# Substitutions in a minibinder against an archaeal amidase

A loop phenylalanine, its ring lying against the binder's first helix, is the signature of this site on an archaeal N-acetylmuramoyl-L-alanine amidase. Every structure and effect described here is computed, not measured.

Target sequence, possibly one domain of the enzyme: MEPLKKVKFIAVHHSQRKIDSVKRIKNLHIKIRGWEDIGYHYLIDKKGKIYFGRSEKFIGAHVFGYNKNSIGICLIGNFDEEKPTKKQIQTLIKFLKEKVRKFKIPIKNILGHREFLNVTKTCPGKFIDMEKIRRMLM

Starting 68-residue minibinder: MTAVERFYREAQSLYAALREIADGVDGELKLLRQPGVASRATREYYNRLNERYIDAVLRYREAKAAAQ

Predicted structure:
Amino acid sequence: MEPLKKVKFIAVHHSQRKIDSVKRIKNLHIKIRGWEDIGYHYLIDKKGKIYFGRSEKFIGAHVFGYNKNSIGICLIGNFDEEKPTKKQIQTLIKFLKEKVRKFKIPIKNILGHREFLNVTKTCPGKFIDMEKIRRMLM
Amino acid sequence: MTAVERFYREAQSLYAALREIADGVDGELKLLRQPGVASRATREYYNRLNERYIDAVLRYREAKAAAQ
Repeated sequence: MEPLKKVKFIAVHHSQRKIDSVKRIKNLHIKIRGWEDIGYHYLIDKKGKIYFGRSEKFIGAHVFGYNKNSIGICLIGNFDEEKPTKKQIQTLIKFLKEKVRKFKIPIKNILGHREFLNVTKTCPGKFIDMEKIRRMLM
Repeated sequence: MTAVERFYREAQSLYAALREIADGVDGELKLLRQPGVASRATREYYNRLNERYIDAVLRYREAKAAAQ
């Protein structure tokens, strides 16, 4: 796996399944897709527990054209159909504050997957309000 | 042409080039993640284009913010 050197963005995703797990996502990425590791660096379940995915030392596989310059975090759930839990958002905000400070990322570069230039997806789901999340980081 | 339009067009041209390489070597992109399988020249070219793409995107975003 190639080293991650220049972090310019943090990308927020959802797993797009209401009932999901880190184990299922690892199996999908590694066993089914044949990747060397899960594509996301971090994941947050509905109870607000954070999990390590792929080490931050390496580039992820989560946004085409941006993998070499971004940290990826996946919220477990389908947020086109349901709202995130309060605990998921609380953990996400704590995480984002820590990484913004660590990597000196402008808050305007904390993006949902759909907000990246040339992306036509709804990820991380319509009920994930990225403007509100960015305001909570200020 | 404004700075916003210039950087946007540059980003789009670079994105199209990145996408063309990726689509043309879909199985080869899996190989590019394994050292020594894909040509070094192809990996280095893709990476240099990607650096230019990210720079163009960041300049576009800065120019867009400044124009508001």

That phenylalanine is target F64, which meets binder Y15, L18, R19 and A22. The binder's third helix runs past target G65, Y66 and K68 toward the strand residues F9 and L111.

## Design 1: A11->L

Predicted affinity decreases after A11->L, with the starting design as reference. In helix 1, alanine only grazes target L117, while leucine rests against it. Binder V57 and Y60 also reach L117, and D55 gains a salt bridge to target K8. However, binder Y8 leaves L117 and N47 loses its hydrogen bond to target K68, losses that may outweigh the gains.

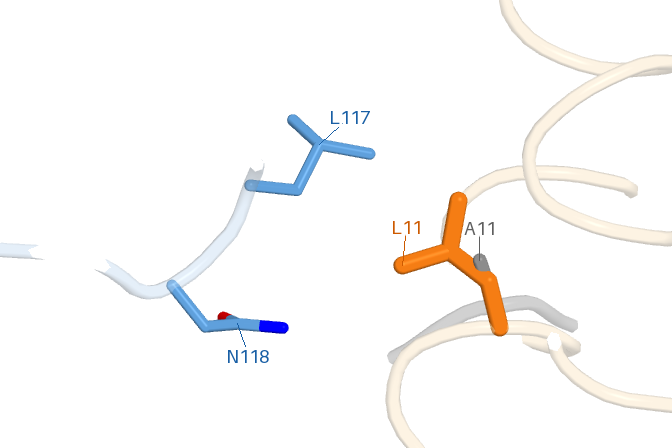
A11->L beside target L117 and N118, with the old side chain gray, the new one orange and target residues blue. Throughout, dashed lines are the polar contacts of just the one model drawn; some don't hold up in repeat predictions, and the text doesn't count them.

## Design 2: V25->I

The substitution modeled here is V25->I, and it appears to leave binding unaffected. Neither side chain at this helix 1 position keeps in contact with the target, which may be why the extra carbon matters little. The starting sequence remains the working design.

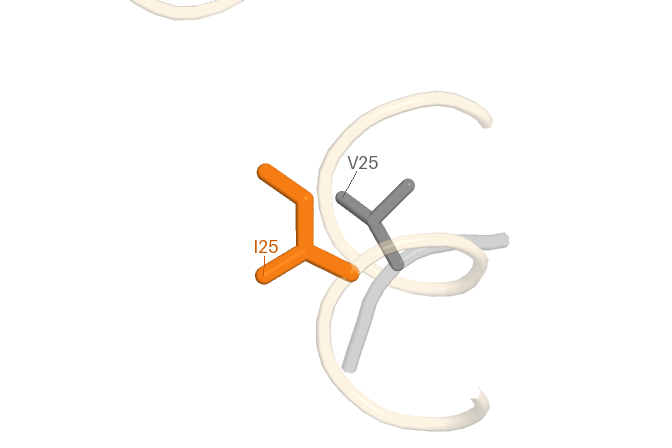
V25->I, with no target residue near enough to draw.

## Design 3: E62->I

For E62->I, the prediction is a probable impairment. Both residues, in helix 3, merely brush target K108, and elsewhere binder R33 gains a salt bridge to target E36. These contacts do not explain the decline.

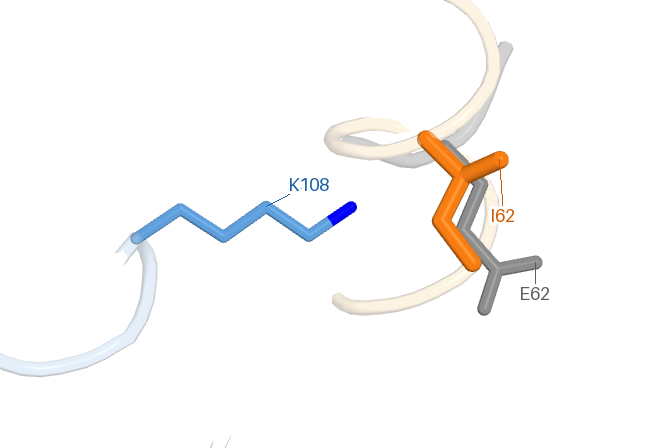
E62->I near target K108.

## Design 4: Q12->E

After Q12->E, computed affinity falls far below that of the working design. The helix 1 glutamine hydrogen-bonds to target N118, which glutamate hardly reaches. Binder I54 also leaves target N69, while V57 gains target L117. Glutamate's side chain carries a charge and lacks the amide's hydrogen-bond donor, and either difference could account for the loss.

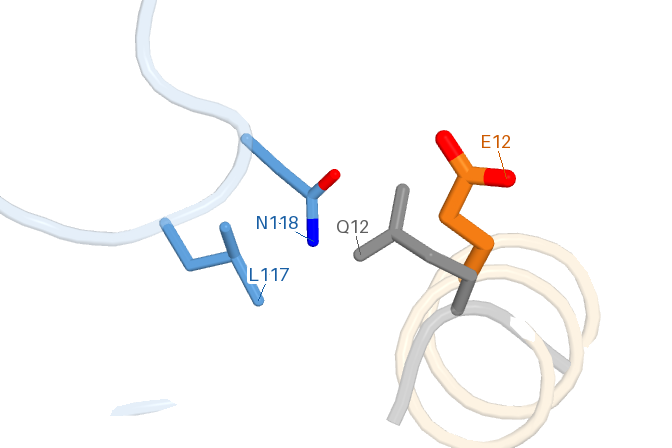
Q12->E with target L117 and N118.

## Design 5: R33->N

Modeling binder R33->N suggests enhanced binding. The helix 2 arginine only skims target W35, E36 and A61, whereas asparagine hydrogen-bonds to the backbone of target E2. A short amide with a definite partner plausibly serves better than a long, loosely held cation. This becomes the working design.

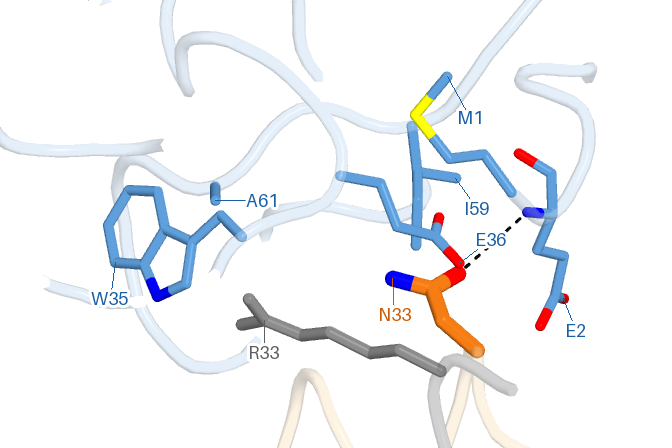
Binder R33->N among target M1, E2, W35, E36, I59 and A61.

## Design 6: R61->W

R61->W is a probable setback for predicted binding. From helix 3, arginine hydrogen-bonds to target N109 and the K108 backbone while lying against L111. Tryptophan keeps L111 and adds target F9, but forfeits both bonds. Among other shifts, binder V57 trades target Y66 for L117. The aromatic surface seems a poor exchange for arginine's polar tip, and R61 stays.

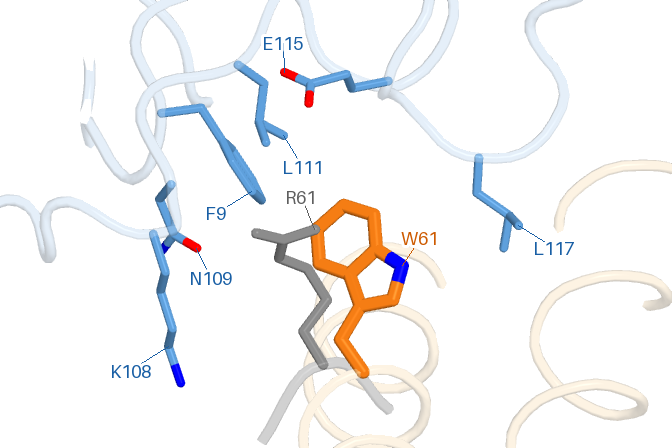
R61->W with target F9, K108, N109 and L111.

## Design 7: E51->L

Relative to the working design, expected affinity drops sharply with E51->L. This helix 3 glutamate has no consistent target partner, and the leucine variant cannot be placed reliably on the target, so contacts offer no explanation. An effect on the binder's own structure is one possibility.

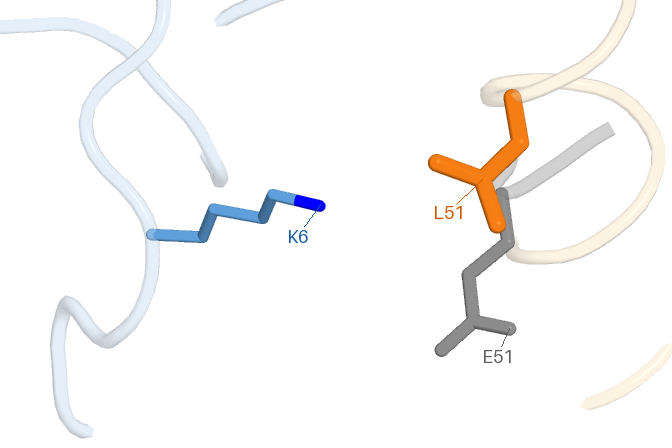
E51->L near target K6.

## Design 8: L29->K and E51->Q

Modeled together, L29->K and E51->Q appear to impair binding. In helix 2, L29 sits against target W35 and A61. Lysine keeps W35 but brings its positive charge close to target R33, a possible repulsion. Binder Q51 makes glancing contact with target N69, and binder N33 exchanges its bond to target E2 for one to R54. Neither substitution can be blamed alone, and neither is kept.

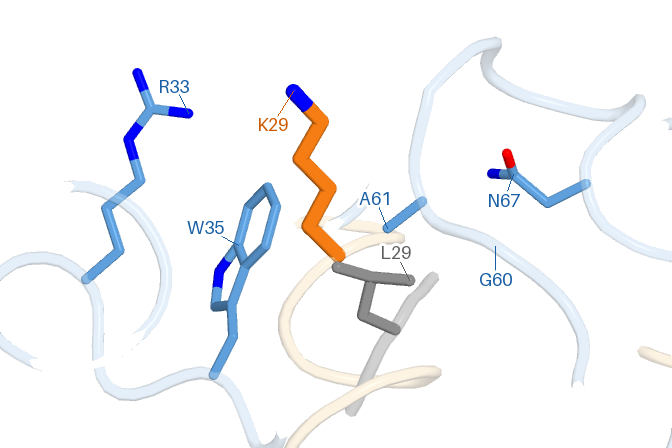
L29->K with target R33, W35 and A61.

## Design 9: V57->W

The computed verdict on V57->W is probable impairment. Valine in helix 3 contacts target Y66, and tryptophan extends to F9, L111, F116 and L117 as well. Meanwhile, binder Y53 loses a hydrogen bond to target N118. The bulky ring may disturb the seating of the helix despite touching more of the target.

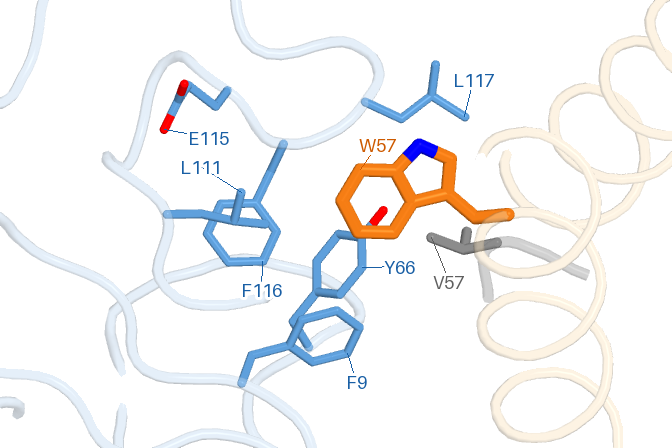
V57->W among target F9, Y66, L111, F116 and L117.

## Design 10: R19->Y and E28->T

With R19->Y and E28->T, predicted affinity decreases from that of the working design. Tyrosine in helix 1 leans on target F64 as arginine does. In helix 2, E28 lies against F64 and hydrogen-bonds to target N67 and the G65 backbone, all of which the shorter threonine gives up. Binder L29 and L32 lose packing too. This points toward position 28, although the pairing leaves the cause unproven.

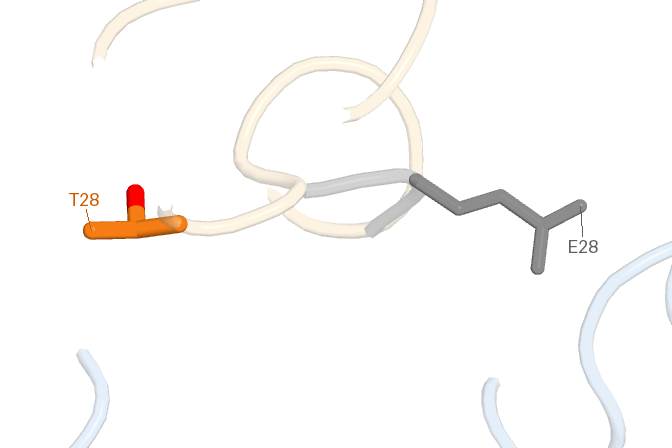
E28->T, with the old binder laid onto the new pose and no target residue near enough to draw.

## Design 11: Y15->R and E28->Q

Here Y15->R and E28->Q are modeled, and they appear to impair binding severely. The pair replaces a helix 1 ring that rests on target F64 and N118, and the carboxylate that bonds to target G65 and N67. No trustworthy arrangement of the complex emerges, so the new contacts are unknown and either substitution could be responsible.

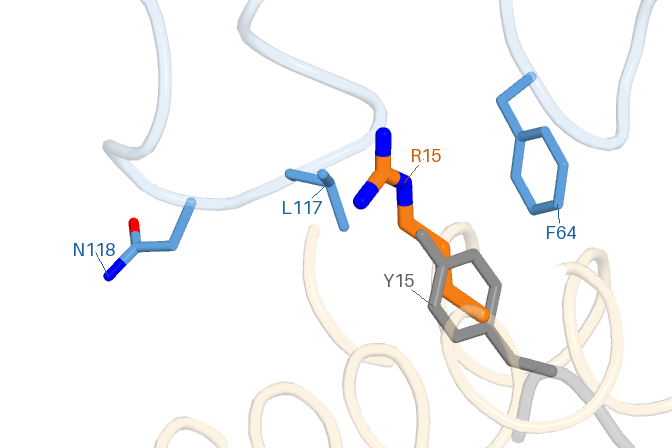
Y15->R with target F64, L117 and N118.

## Design 12: N50->Q

N50->Q comes out of the prediction as a probable wash. Both amides hydrogen-bond from helix 3 to the backbone of target G65, and glutamine also touches K68 and bonds to N69. The cost of ordering a longer side chain may cancel those gains. The working design keeps N50.

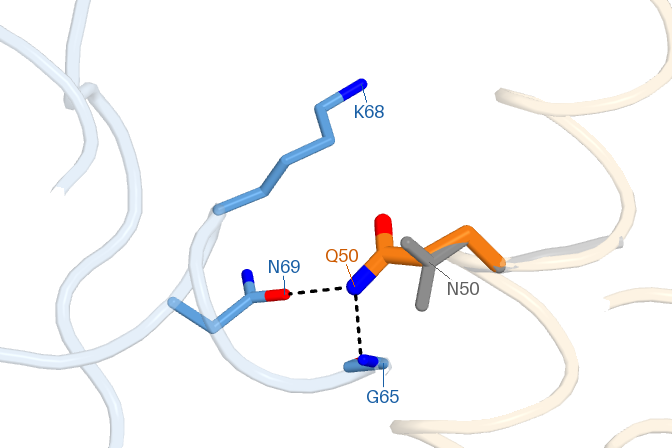
N50->Q with target G65, K68 and N69.

## Design 13: V25->I and L29->E

Following V25->I and L29->E, computed affinity increases. I25 remains clear of the target. E29 retains leucine's packing against target W35 and A61, adding a salt bridge to R54 and a hydrogen bond to the E36 backbone. Binder Q34 also bonds to the backbone of target G34. Since V25->I alone is neutral in the starting sequence, glutamate is the likelier contributor. Both substitutions enter the working design.

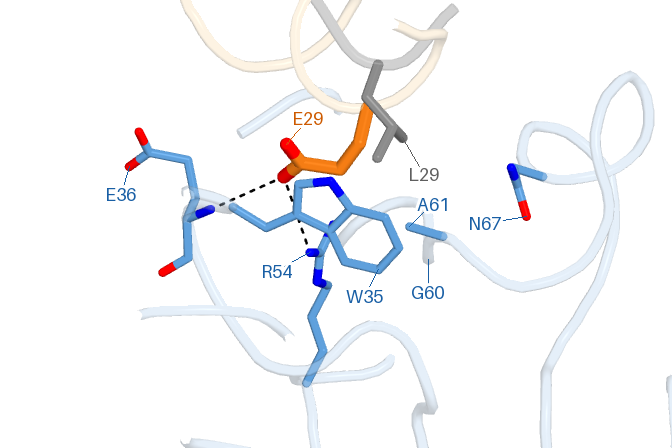
L29->E with target W35, E36, R54 and A61.

## Design 14: N50->D and V57->F

The modeled pair N50->D and V57->F, both in helix 3, appears to weaken binding. Aspartate still touches target G65 but loses the backbone hydrogen bond and the K68 contact, perhaps for want of a donor. Phenylalanine spreads across the same hydrophobic patch as tryptophan at 57, and again binder Y53 loses its bond to target N118. Either substitution could be costly.

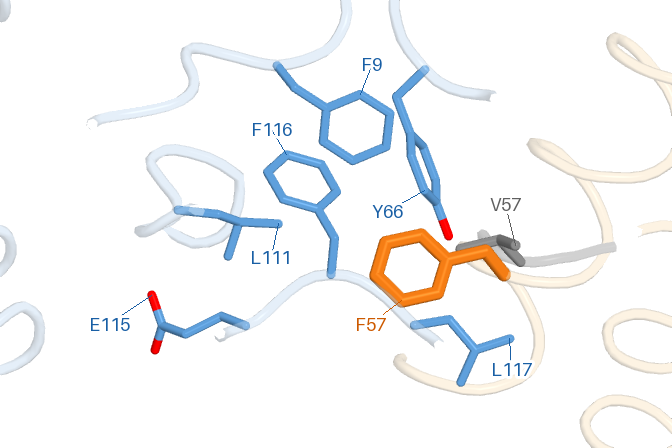
V57->F among target F9, Y66, L111, F116 and L117.

## Design 15: E28->H

E28->H brings a probable loss of predicted affinity. Histidine holds none of glutamate's contacts with target F64, G65 and N67. Binder E29 takes them over, abandoning target W35, E36 and R54. The shift suggests that this loop favors a carboxylate, and that one glutamate cannot serve both sites.

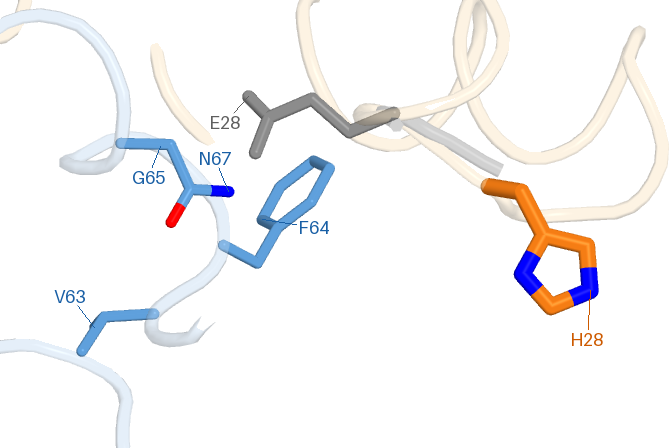
E28->H with target V63, F64, G65 and N67.

## Design 16: G27->D

Against the working design, expected affinity rises with G27->D. Glycine, in the loop before helix 2, has no lasting target contact, while aspartate both touches and hydrogen-bonds to target W35. This apparently outweighs the loss of the bonds from binder E29 and Q34 to the target backbone. The substitution is kept.

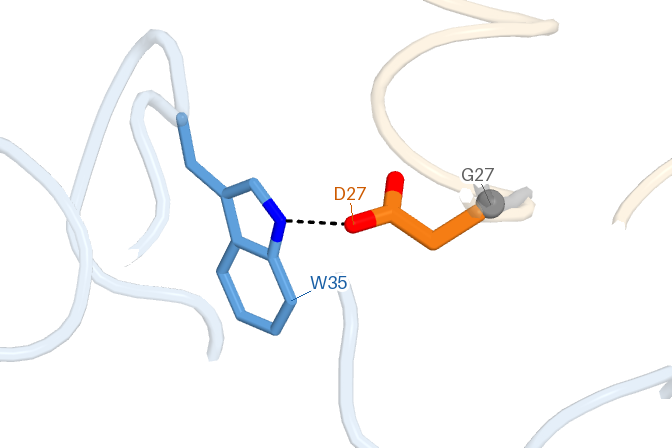
G27->D beside target W35.

## The design with V25->I, G27->D, L29->E and R33->N

Design 16 is the best overall. It is predicted to bind far better than the start, and its interface is modeled with confidence.

Final sequence: MTAVERFYREAQSLYAALREIADGIDDEEKLLNQPGVASRATREYYNRLNERYIDAVLRYREAKAAAQ

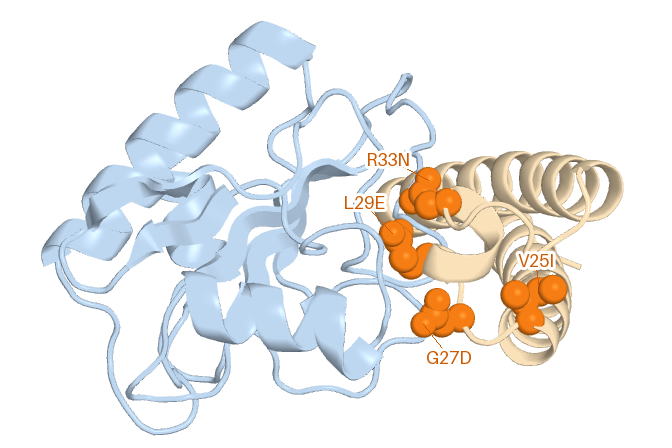
The whole final complex, with the target pale blue, the binder pale orange and side chains that differ from the start as orange spheres.

## What the predictions favor

On helix 1, the favored designs cover target F64 with binder Y15, L18, R19 and A22, and offer target N118 a neutral amide at position 12. On helix 3, they keep an amide at 50 for the backbone of target G65, and set Y53, I54 and a compact V57 against target Y66. Arginine at 61 supplies hydrogen bonds to target K108 and N109.

The predicted gains center on helix 2 and the loop before it, where polar side chains find specific partners. Binder D27 meets target W35, binder E29 pairs with target R54, and binder N33 reaches the backbone of target E2. Glutamate at 28 is worth preserving for target G65 and N67.

The predictions discourage large aromatics at binder positions 57 and 61, leucine at 11, glutamate at 12 and, less certainly, lysine at 29. They also disfavor the hydrophobic replacements tried for binder E51 and E62, although these residues scarcely engage the target. Overall, they favor adding matched polar contacts over adding hydrophobic bulk.